A tyrosine on a loop of a carboxylate-amine ligase is the landmark of this binding site, and a nanobody gathers several residues around it. Beside it lie strands carrying a second tyrosine, a methionine, a valine and a leucine, with polar and charged groups nearby. Everything said here about structures and binding comes from computational prediction, with nothing measured.

The target, which may be a single domain of the enzyme: MKYKLFRSPGDLDKAVRKHELVAVETGKNIDDVADALIRAVRDDLAEMPEYAHCETAAYAPEPVQEHRRVRRYQYEMMGVVYPQYAEKNILIDYGVIEEAE

The starting nanobody: EVQLVESGGGLVQAGGSLRLSCAASGRTSRIIQYGWFRQAPGKERTFVARILPKSDFTYYADSVKGRFTISRDNAKNTVYLQMNSLKPEDTAIYYCAAHDLRNRSGEYNYWGQGTQVTVSS

Here is the predicted structure of the unmutated complex.
Amino acid sequence: MKYKLFRSPGDLDKAVRKHELVAVETGKNIDDVADALIRAVRDDLAEMPEYAHCETAAYAPEPVQEHRRVRRYQYEMMGVVYPQYAEKNILIDYGVIEEAE
Amino acid sequence: EVQLVESGGGLVQAGGSLRLSCAASGRTSRIIQYGWFRQAPGKERTFVARILPKSDFTYYADSVKGRFTISRDNAKNTVYLQMNSLKPEDTAIYYCAAHDLRNRSGEYNYWGQGTQVTVSS
Repeated sequence: MKYKLFRSPGDLDKAVRKHELVAVETGKNIDDVADALIRAVRDDLAEMPEYAHCETAAYAPEPVQEHRRVRRYQYEMMGVVYPQYAEKNILIDYGVIEEAE
Repeated sequence: EVQLVESGGGLVQAGGSLRLSCAASGRTSRIIQYGWFRQAPGKERTFVARILPKSDFTYYADSVKGRFTISRDNAKNTVYLQMNSLKPEDTAIYYCAAHDLRNRSGEYNYWGQGTQVTVSS
């Protein structure tokens, strides 16, 4: 199985026009690639210069709920940025597309 | 869901100490942040301190740095606020809060009932 990780539209940019491929992982199932996908999200956050001074975290892939998403993702992931001076965290949505080899 | 219950509030003399506890129960595995907030009479609720459950990284409001310490006991699912060198201006209702990963707004979405701290001069 091939797992394509995308940064979802609507994170920092209110315009839902851009959909960026962040990583591609290969494994038997989502659990097999979960740690690699978590690392890919953390690496993507670390490359955002506006958050260079913030603590960040990445969370394991979860199956997409019945709530409709913009794309046909099989899983969703979240990156979290913890700003020093804000009570509100910044959430950056990621989508995972599962494809047969 | 998640329930948060604060305890440890009370009346204390200026210069004294108190330790607040926040017992978390329910589905806490998705909590990505715990925080303490306070609200003085007639004022807006303000940030005091936060702790990240996975890293134990902490952050404090400037007004409490060096006097207050946030900590966590993972085995007990409990967050603490140790308050030293208390001042009358620390008088407030103290709230424990949690941010569950499912809350996409990025805001704290679980709140305790609050515990009163009164610092007399």

Residues are numbered sequentially along each chain, without an antibody numbering scheme. The landmark is the target's Tyr82, met by the binder's Ile32 and Gln33 from CDR1 and Arg50 and Leu52 from CDR2. CDR3 reaches the target's Met78, Lys88 and Asn89. Both chains have a Tyr59, so watch whose is meant. Each candidate makes one replacement in the reference, the best design so far.

The first candidate changes the binder's Gly106 to Leu, in CDR3, and the predicted verdict is detrimental. The glycine makes a backbone-to-backbone hydrogen bond with the target's Asn89, whereas the leucine variant has no reliably modelled position on the target. Backbones must come close to form such a bond, so a side chain here may get in the way.

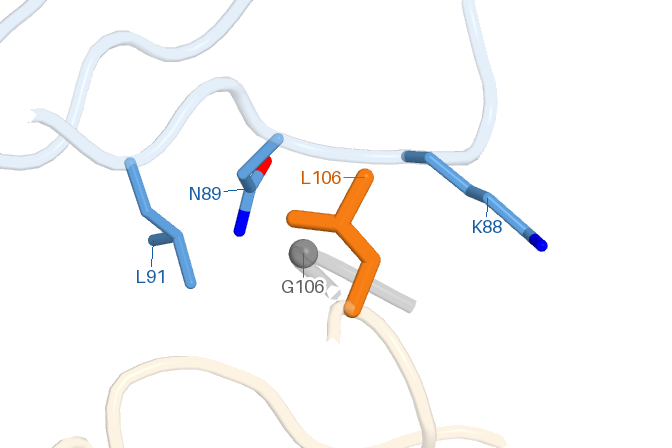
Gly106 to Leu, with the old residue in gray, the new one in orange and the target's Lys88, Asn89 and Leu91 in blue. Each close-up shows one of several predicted models, with close polar atoms joined by dashes; a bond that most other predictions lack is treated as absent in the text.

For the Pro53 to Asp variant, in CDR2, the predicted strength of binding grows. Proline has no lasting contact with the target, while aspartate hydrogen bonds to the target's Tyr59. The binder's Lys54 also comes to rest on the target's Ala57, though the binder's His99 loses its packing on the target's Leu91. A carboxylate is a good partner for a tyrosine hydroxyl, and putting an idle position to work probably explains the gain. This candidate becomes the reference.

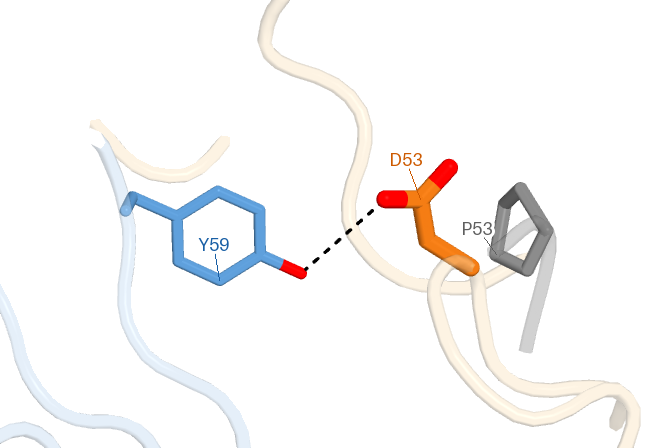
Pro53 to Asp, shown with the target's Tyr59.

What Gly106 to Ile produces in the model is much weaker binding. The reference has its backbone bond to the target's Asn89, but the variant finds no convincing placement. Isoleucine branches right next to the backbone, which could make a close approach especially awkward.

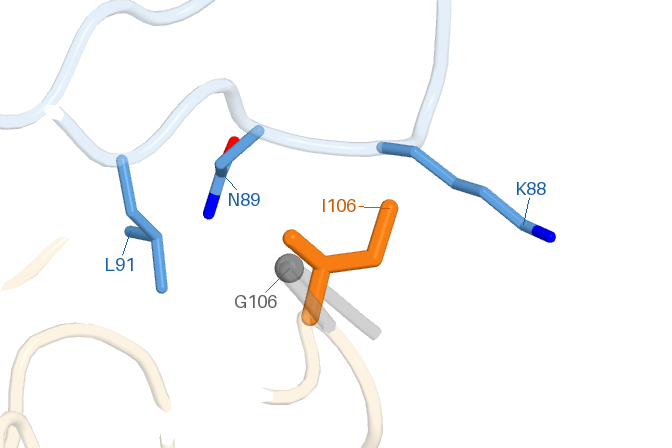
Gly106 to Ile, beside the target's Lys88, Asn89 and Leu91.

In the His99 to Leu variant, in CDR3, the computed hold on the target is far weaker than in the reference. Histidine both lies against the target's Asn89 and hydrogen bonds to it. With leucine, the arrangement of the complex becomes uncertain. Leucine offers bulk but no hydrogen-bonding side chain, which suggests that the target's amide needs a polar partner.

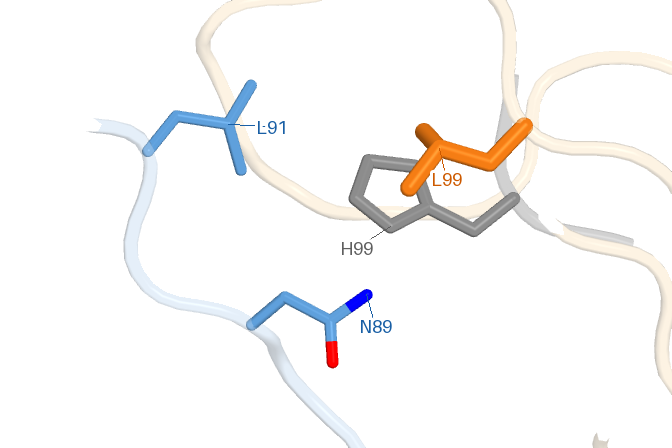
His99 to Leu, with the target's Asn89 and Leu91.

The next candidate takes Phe57 to Tyr, in CDR2, and the prediction judges it detrimental. Both rings sit against the target's Glu55, and the added hydroxyl finds no hydrogen bond to the target. A longer side chain may be harder to accommodate, but the contacts themselves do not explain the loss.

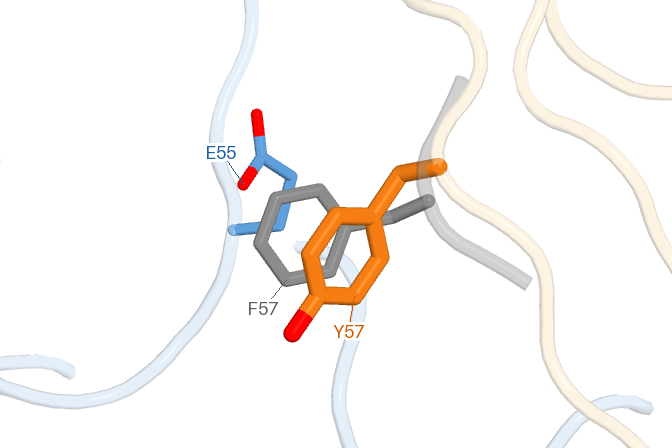
Phe57 to Tyr, next to the target's Glu55.

For the Gly106 to Asp variant, the expected strength of binding shrinks sharply. In place of the glycine's backbone pairing with the target's Asn89, there is no dependable model of the complex. Aspartate is fairly small, but it may still crowd this spot, and its charge would be costly to shield from water.

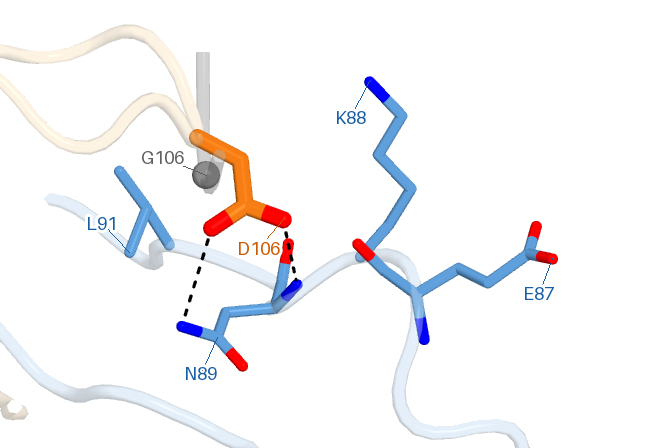
Gly106 to Asp, near the target's Glu87, Lys88, Asn89 and Leu91.

What Gly106 to Asn yields is weaker predicted binding. Here the complex can be modelled: asparagine hydrogen bonds to the backbone of the target's Asn89 and packs against that residue and Leu91, replacing the glycine's backbone-to-backbone bond. Elsewhere, the binder's Ile32 gains a backbone hydrogen bond to the target's Tyr59, its Gln33 bonds to the target's Asn89, and its Arg50 leans on the target's Tyr82. However, the binder's Asp53 loses its bond to the target's Tyr59. The interface seems to shift to make room, and the added contacts do not add up to a better design.

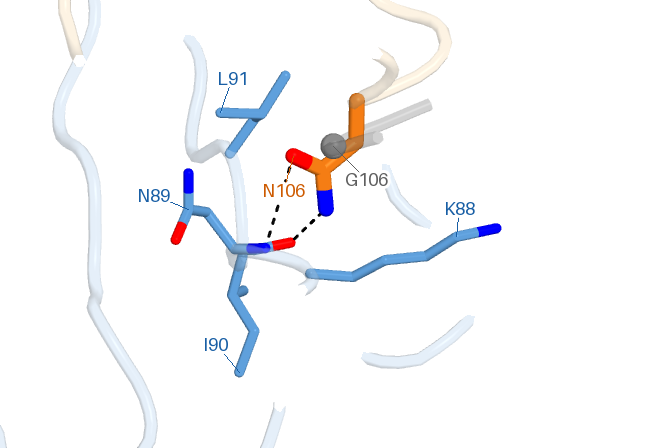
Gly106 to Asn, with the target's Lys88, Asn89, Ile90 and Leu91.

In the Gly106 to Tyr variant, the modelled grip on the target is much weaker than in the reference. No trustworthy bound structure emerges. A large aromatic ring is probably too much to fit where glycine brings the backbone up to the target's Asn89.

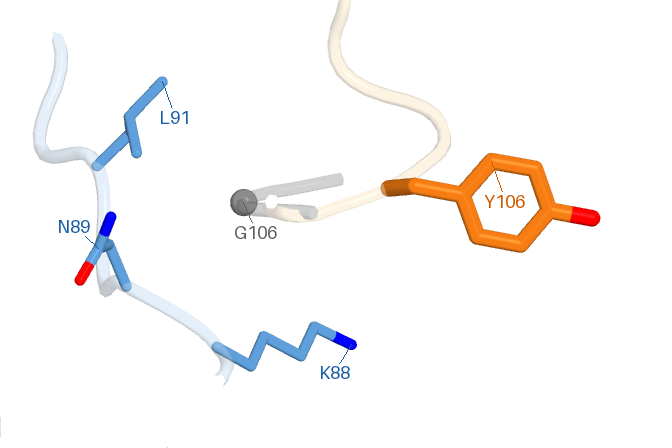
Gly106 to Tyr, with the variant laid onto the earlier design's pose beside the target's Lys88, Asn89 and Leu91.

With Gly106 to His, the computed verdict is strongly detrimental. The binder again has no well-defined position, so the backbone bond to the target's Asn89 cannot be counted on. Histidine can make hydrogen bonds, yet hydrophobic, charged and neutral polar side chains have each fallen short here. The likely common cause is that glycine's small size, and perhaps its backbone freedom, is what fits.

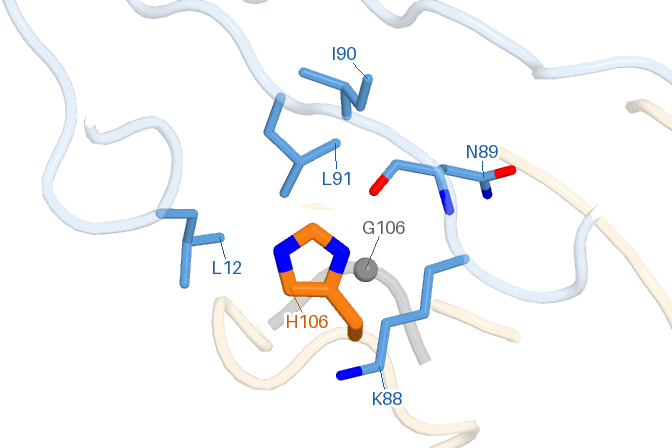
Gly106 to His, among the target's Leu12, Lys88, Asn89, Ile90 and Leu91.

For the Arg50 to Met variant, in CDR2, predicted binding strength falls. In the current reference, the arginine hydrogen bonds to the target's Asn89 and to the backbone of its Pro83. The methionine variant cannot be placed with confidence. Methionine keeps a long, flexible chain but lacks the guanidinium group, so those hydrogen-bond donors are probably what is missed.

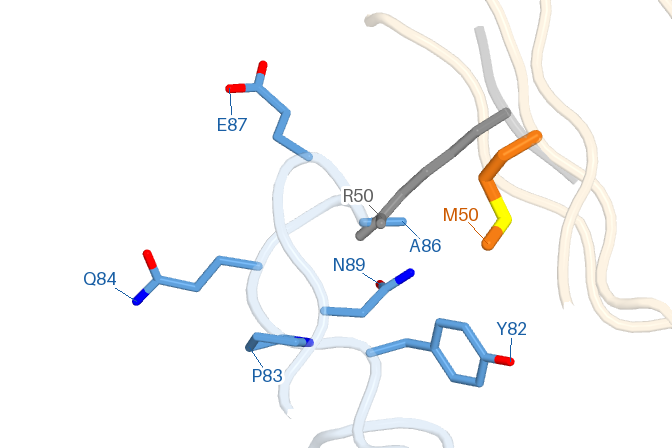
Arg50 to Met, facing the target's Tyr82, Pro83, Gln84, Ala86, Glu87 and Asn89.

What Leu101 to Ile brings, in CDR3, is tighter predicted binding. Both side chains pack against the target's Tyr59 and Met78, and the only contact change is that the binder's Lys54 leaves the target's Ala57. The two isomers differ in where they branch, so isoleucine may fit this hydrophobic patch better or steady the loop, though the contacts do not settle the matter. Ile101 joins Asp53 in the new reference.

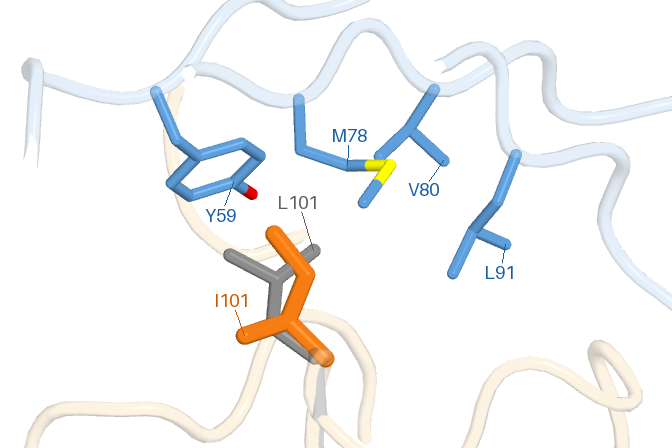
Leu101 to Ile, against the target's Tyr59, Met78, Val80 and Leu91.

In the Gln33 to Val variant, in CDR1, the association with the target is predicted to be weaker than in the reference. Valine still touches the target's Tyr82, as glutamine does. But the binder's Leu52 no longer packs on the target's Glu55, and its His99 no longer packs on the target's Asn89. The longer glutamine may help hold neighboring loops in position.

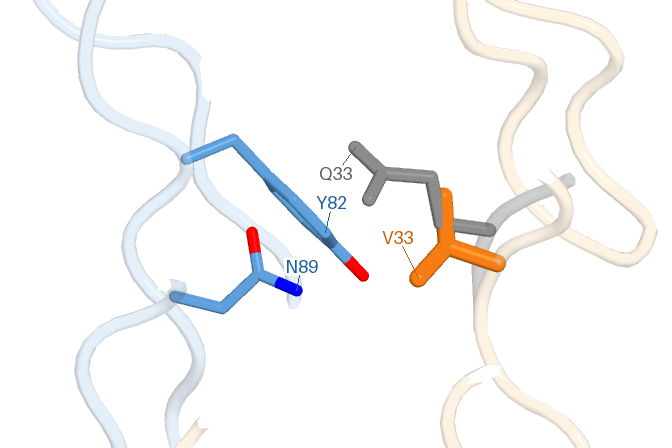
Gln33 to Val, with the target's Tyr82 and Asn89.

Another candidate changes Ile32 to Leu, also in CDR1, and the modelled effect is severely detrimental. Isoleucine nestles against the target's Tyr59 and Val80 while making a backbone hydrogen bond to its Tyr82. Leucine leaves the binding geometry unresolved. Since the two are equal in size and similarly hydrophobic, shape probably decides it, and moving the branch may disturb both the packing and the backbone bond.

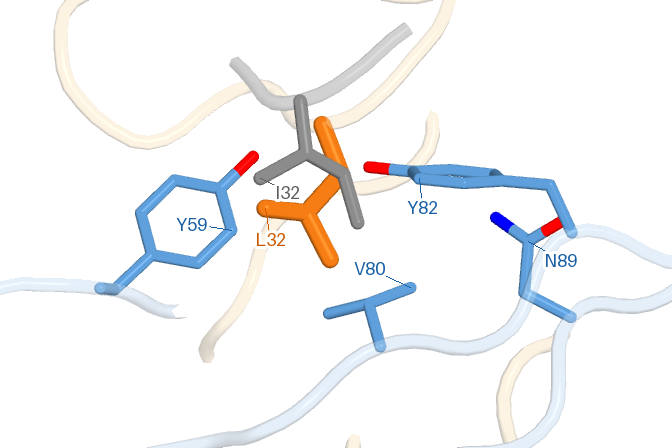
Ile32 to Leu, beside the target's Tyr59, Val80, Tyr82 and Asn89.

When a candidate takes the binder's own Tyr59 to Ser, in CDR2, the computed strength of binding drops. The tyrosine lies against the target's Gln84 and hydrogen bonds to the backbone of its Tyr82. Serine keeps no consistent contact. It has a hydroxyl too, but apparently lacks the reach and the broad ring needed to engage this loop.

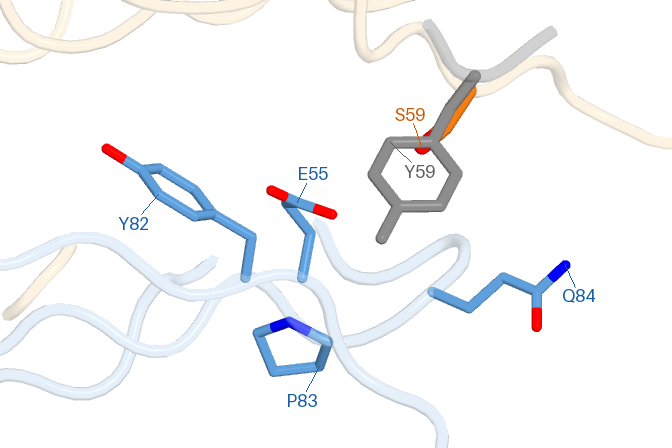
The binder's Tyr59 to Ser, with the target's Glu55, Tyr82, Pro83 and Gln84.

What Phe57 to Val gives, by prediction, is tighter binding. Valine keeps the packing against the target's Glu55. Farther off, the binder's Arg104 picks up contact with the target's Leu12, while the binder's Tyr59 gives up its hydrogen bond to the backbone of the target's Tyr82. With tyrosine worse than phenylalanine and valine better, a compact side chain seems to suit this position, perhaps by letting the binder settle differently. Val57 is carried forward with Asp53 and Ile101 as the reference.

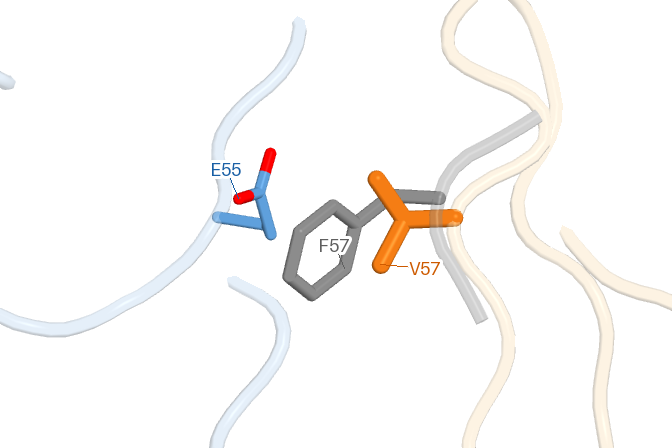
Phe57 to Val, next to the target's Glu55.

In the variant that takes the binder's Tyr59 to Lys, the expected attachment is far weaker than in the reference. Where tyrosine packs on the target's Gln84, lysine only grazes it. The binder's Arg50 also loses the hydrogen bonds it now makes to the backbone of the target's Pro83 and Gln84, and the binder's Arg104 slips off the target's Leu12. Neither serine nor lysine stands in for the ring, which points to its flat surface as the useful feature. A positive charge near Arg50 may do further harm.

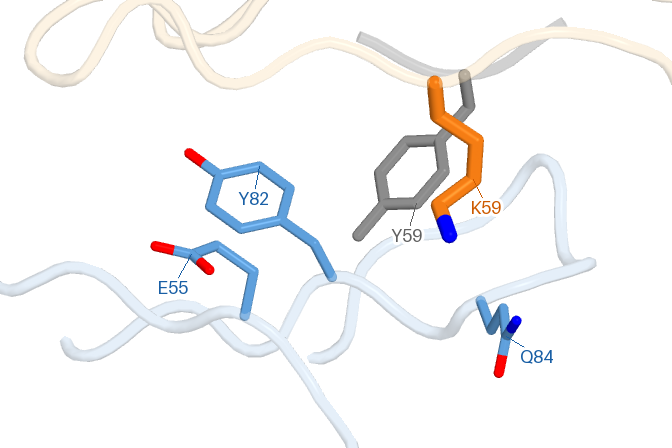
The binder's Tyr59 to Lys, with the target's Glu55, Tyr82 and Gln84.

For the candidate carrying Arg50 to Leu, the predicted verdict is heavily detrimental. Arginine bonds to the backbone of the target's Pro83 and Gln84, whereas the leucine variant yields no credible docked arrangement. Like methionine, leucine has nothing to donate to backbone carbonyls, and its shorter, branched shape may be a further handicap.

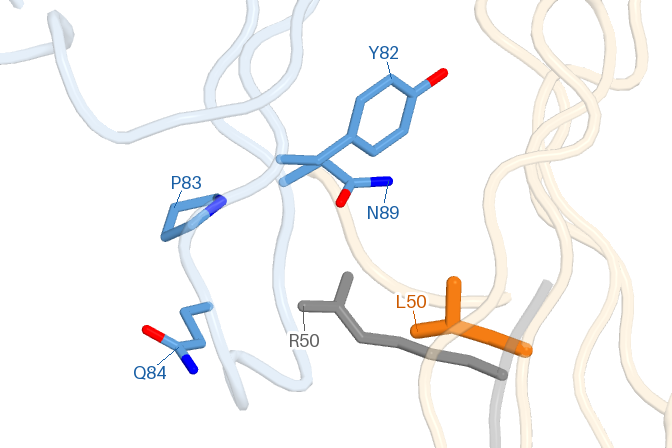
Arg50 to Leu, facing the target's Tyr82, Pro83, Gln84 and Asn89.

For the Ser105 to Gly variant, in CDR3, the modelled strength of binding stays about the same. Serine merely brushes the target's Leu12, Lys88 and Asn89, and glycine still brushes the latter two. The binder's Arg104 loses its packing on the target's Leu12, at no evident cost. The serine side chain seems to contribute little, and the reference is unchanged.

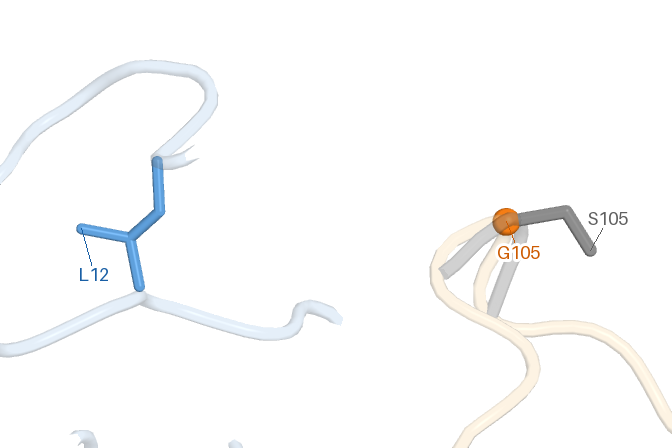
Ser105 to Gly, shown with the target's Leu12.

The best design overall combines Pro53 to Asp, Leu101 to Ile and Phe57 to Val. It is predicted to bind far better than the starting nanobody, although its modelled interface carries only moderate confidence.

Its sequence: EVQLVESGGGLVQAGGSLRLSCAASGRTSRIIQYGWFRQAPGKERTFVARILDKSDVTYYADSVKGRFTISRDNAKNTVYLQMNSLKPEDTAIYYCAAHDIRNRSGEYNYWGQGTQVTVSS

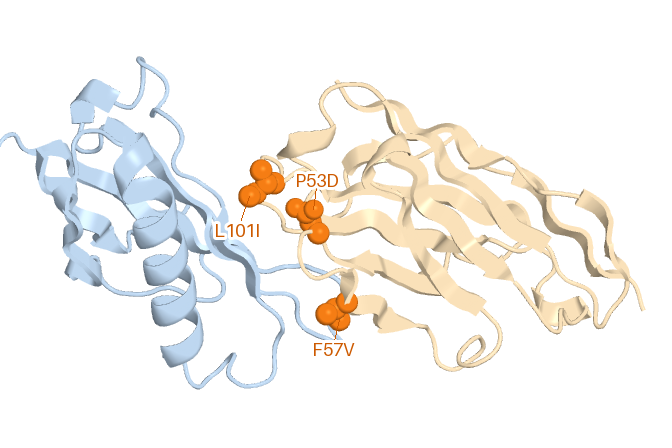
The whole final complex, with the target in pale blue, the binder in pale orange and the side chains that differ from the start as orange spheres.

The predictions favor precisely shaped hydrophobic residues on the target's strands: isoleucine at binder position 32, against the target's Tyr59 and Val80, and isoleucine at 101, against its Tyr59 and Met78. Aspartate at binder position 53 adds a hydrogen bond to that same tyrosine, and a compact valine at 57 suits the target's Glu55.

Along the target's loop from Tyr82 to Asn89, they favor a binder with Gln33 against Tyr82, Arg50 donating hydrogen bonds to the backbone, an aromatic ring at 59 against Gln84, and His99 and Gly106 bonding to Asn89. The final model also has salt bridges from the binder's Arg104 to the target's Asp93 and from the binder's Glu107 to the target's Lys88. These go untested, and Arg104 also sits near the like charge of the target's Arg68.

The changes the predictions argue against are adding a side chain at binder position 106, putting hydrophobic residues in place of the hydrogen bonders at 50 and 99, removing the ring at 59, enlarging the one at 57, and using valine at 33 or even so close a relative as leucine at 32.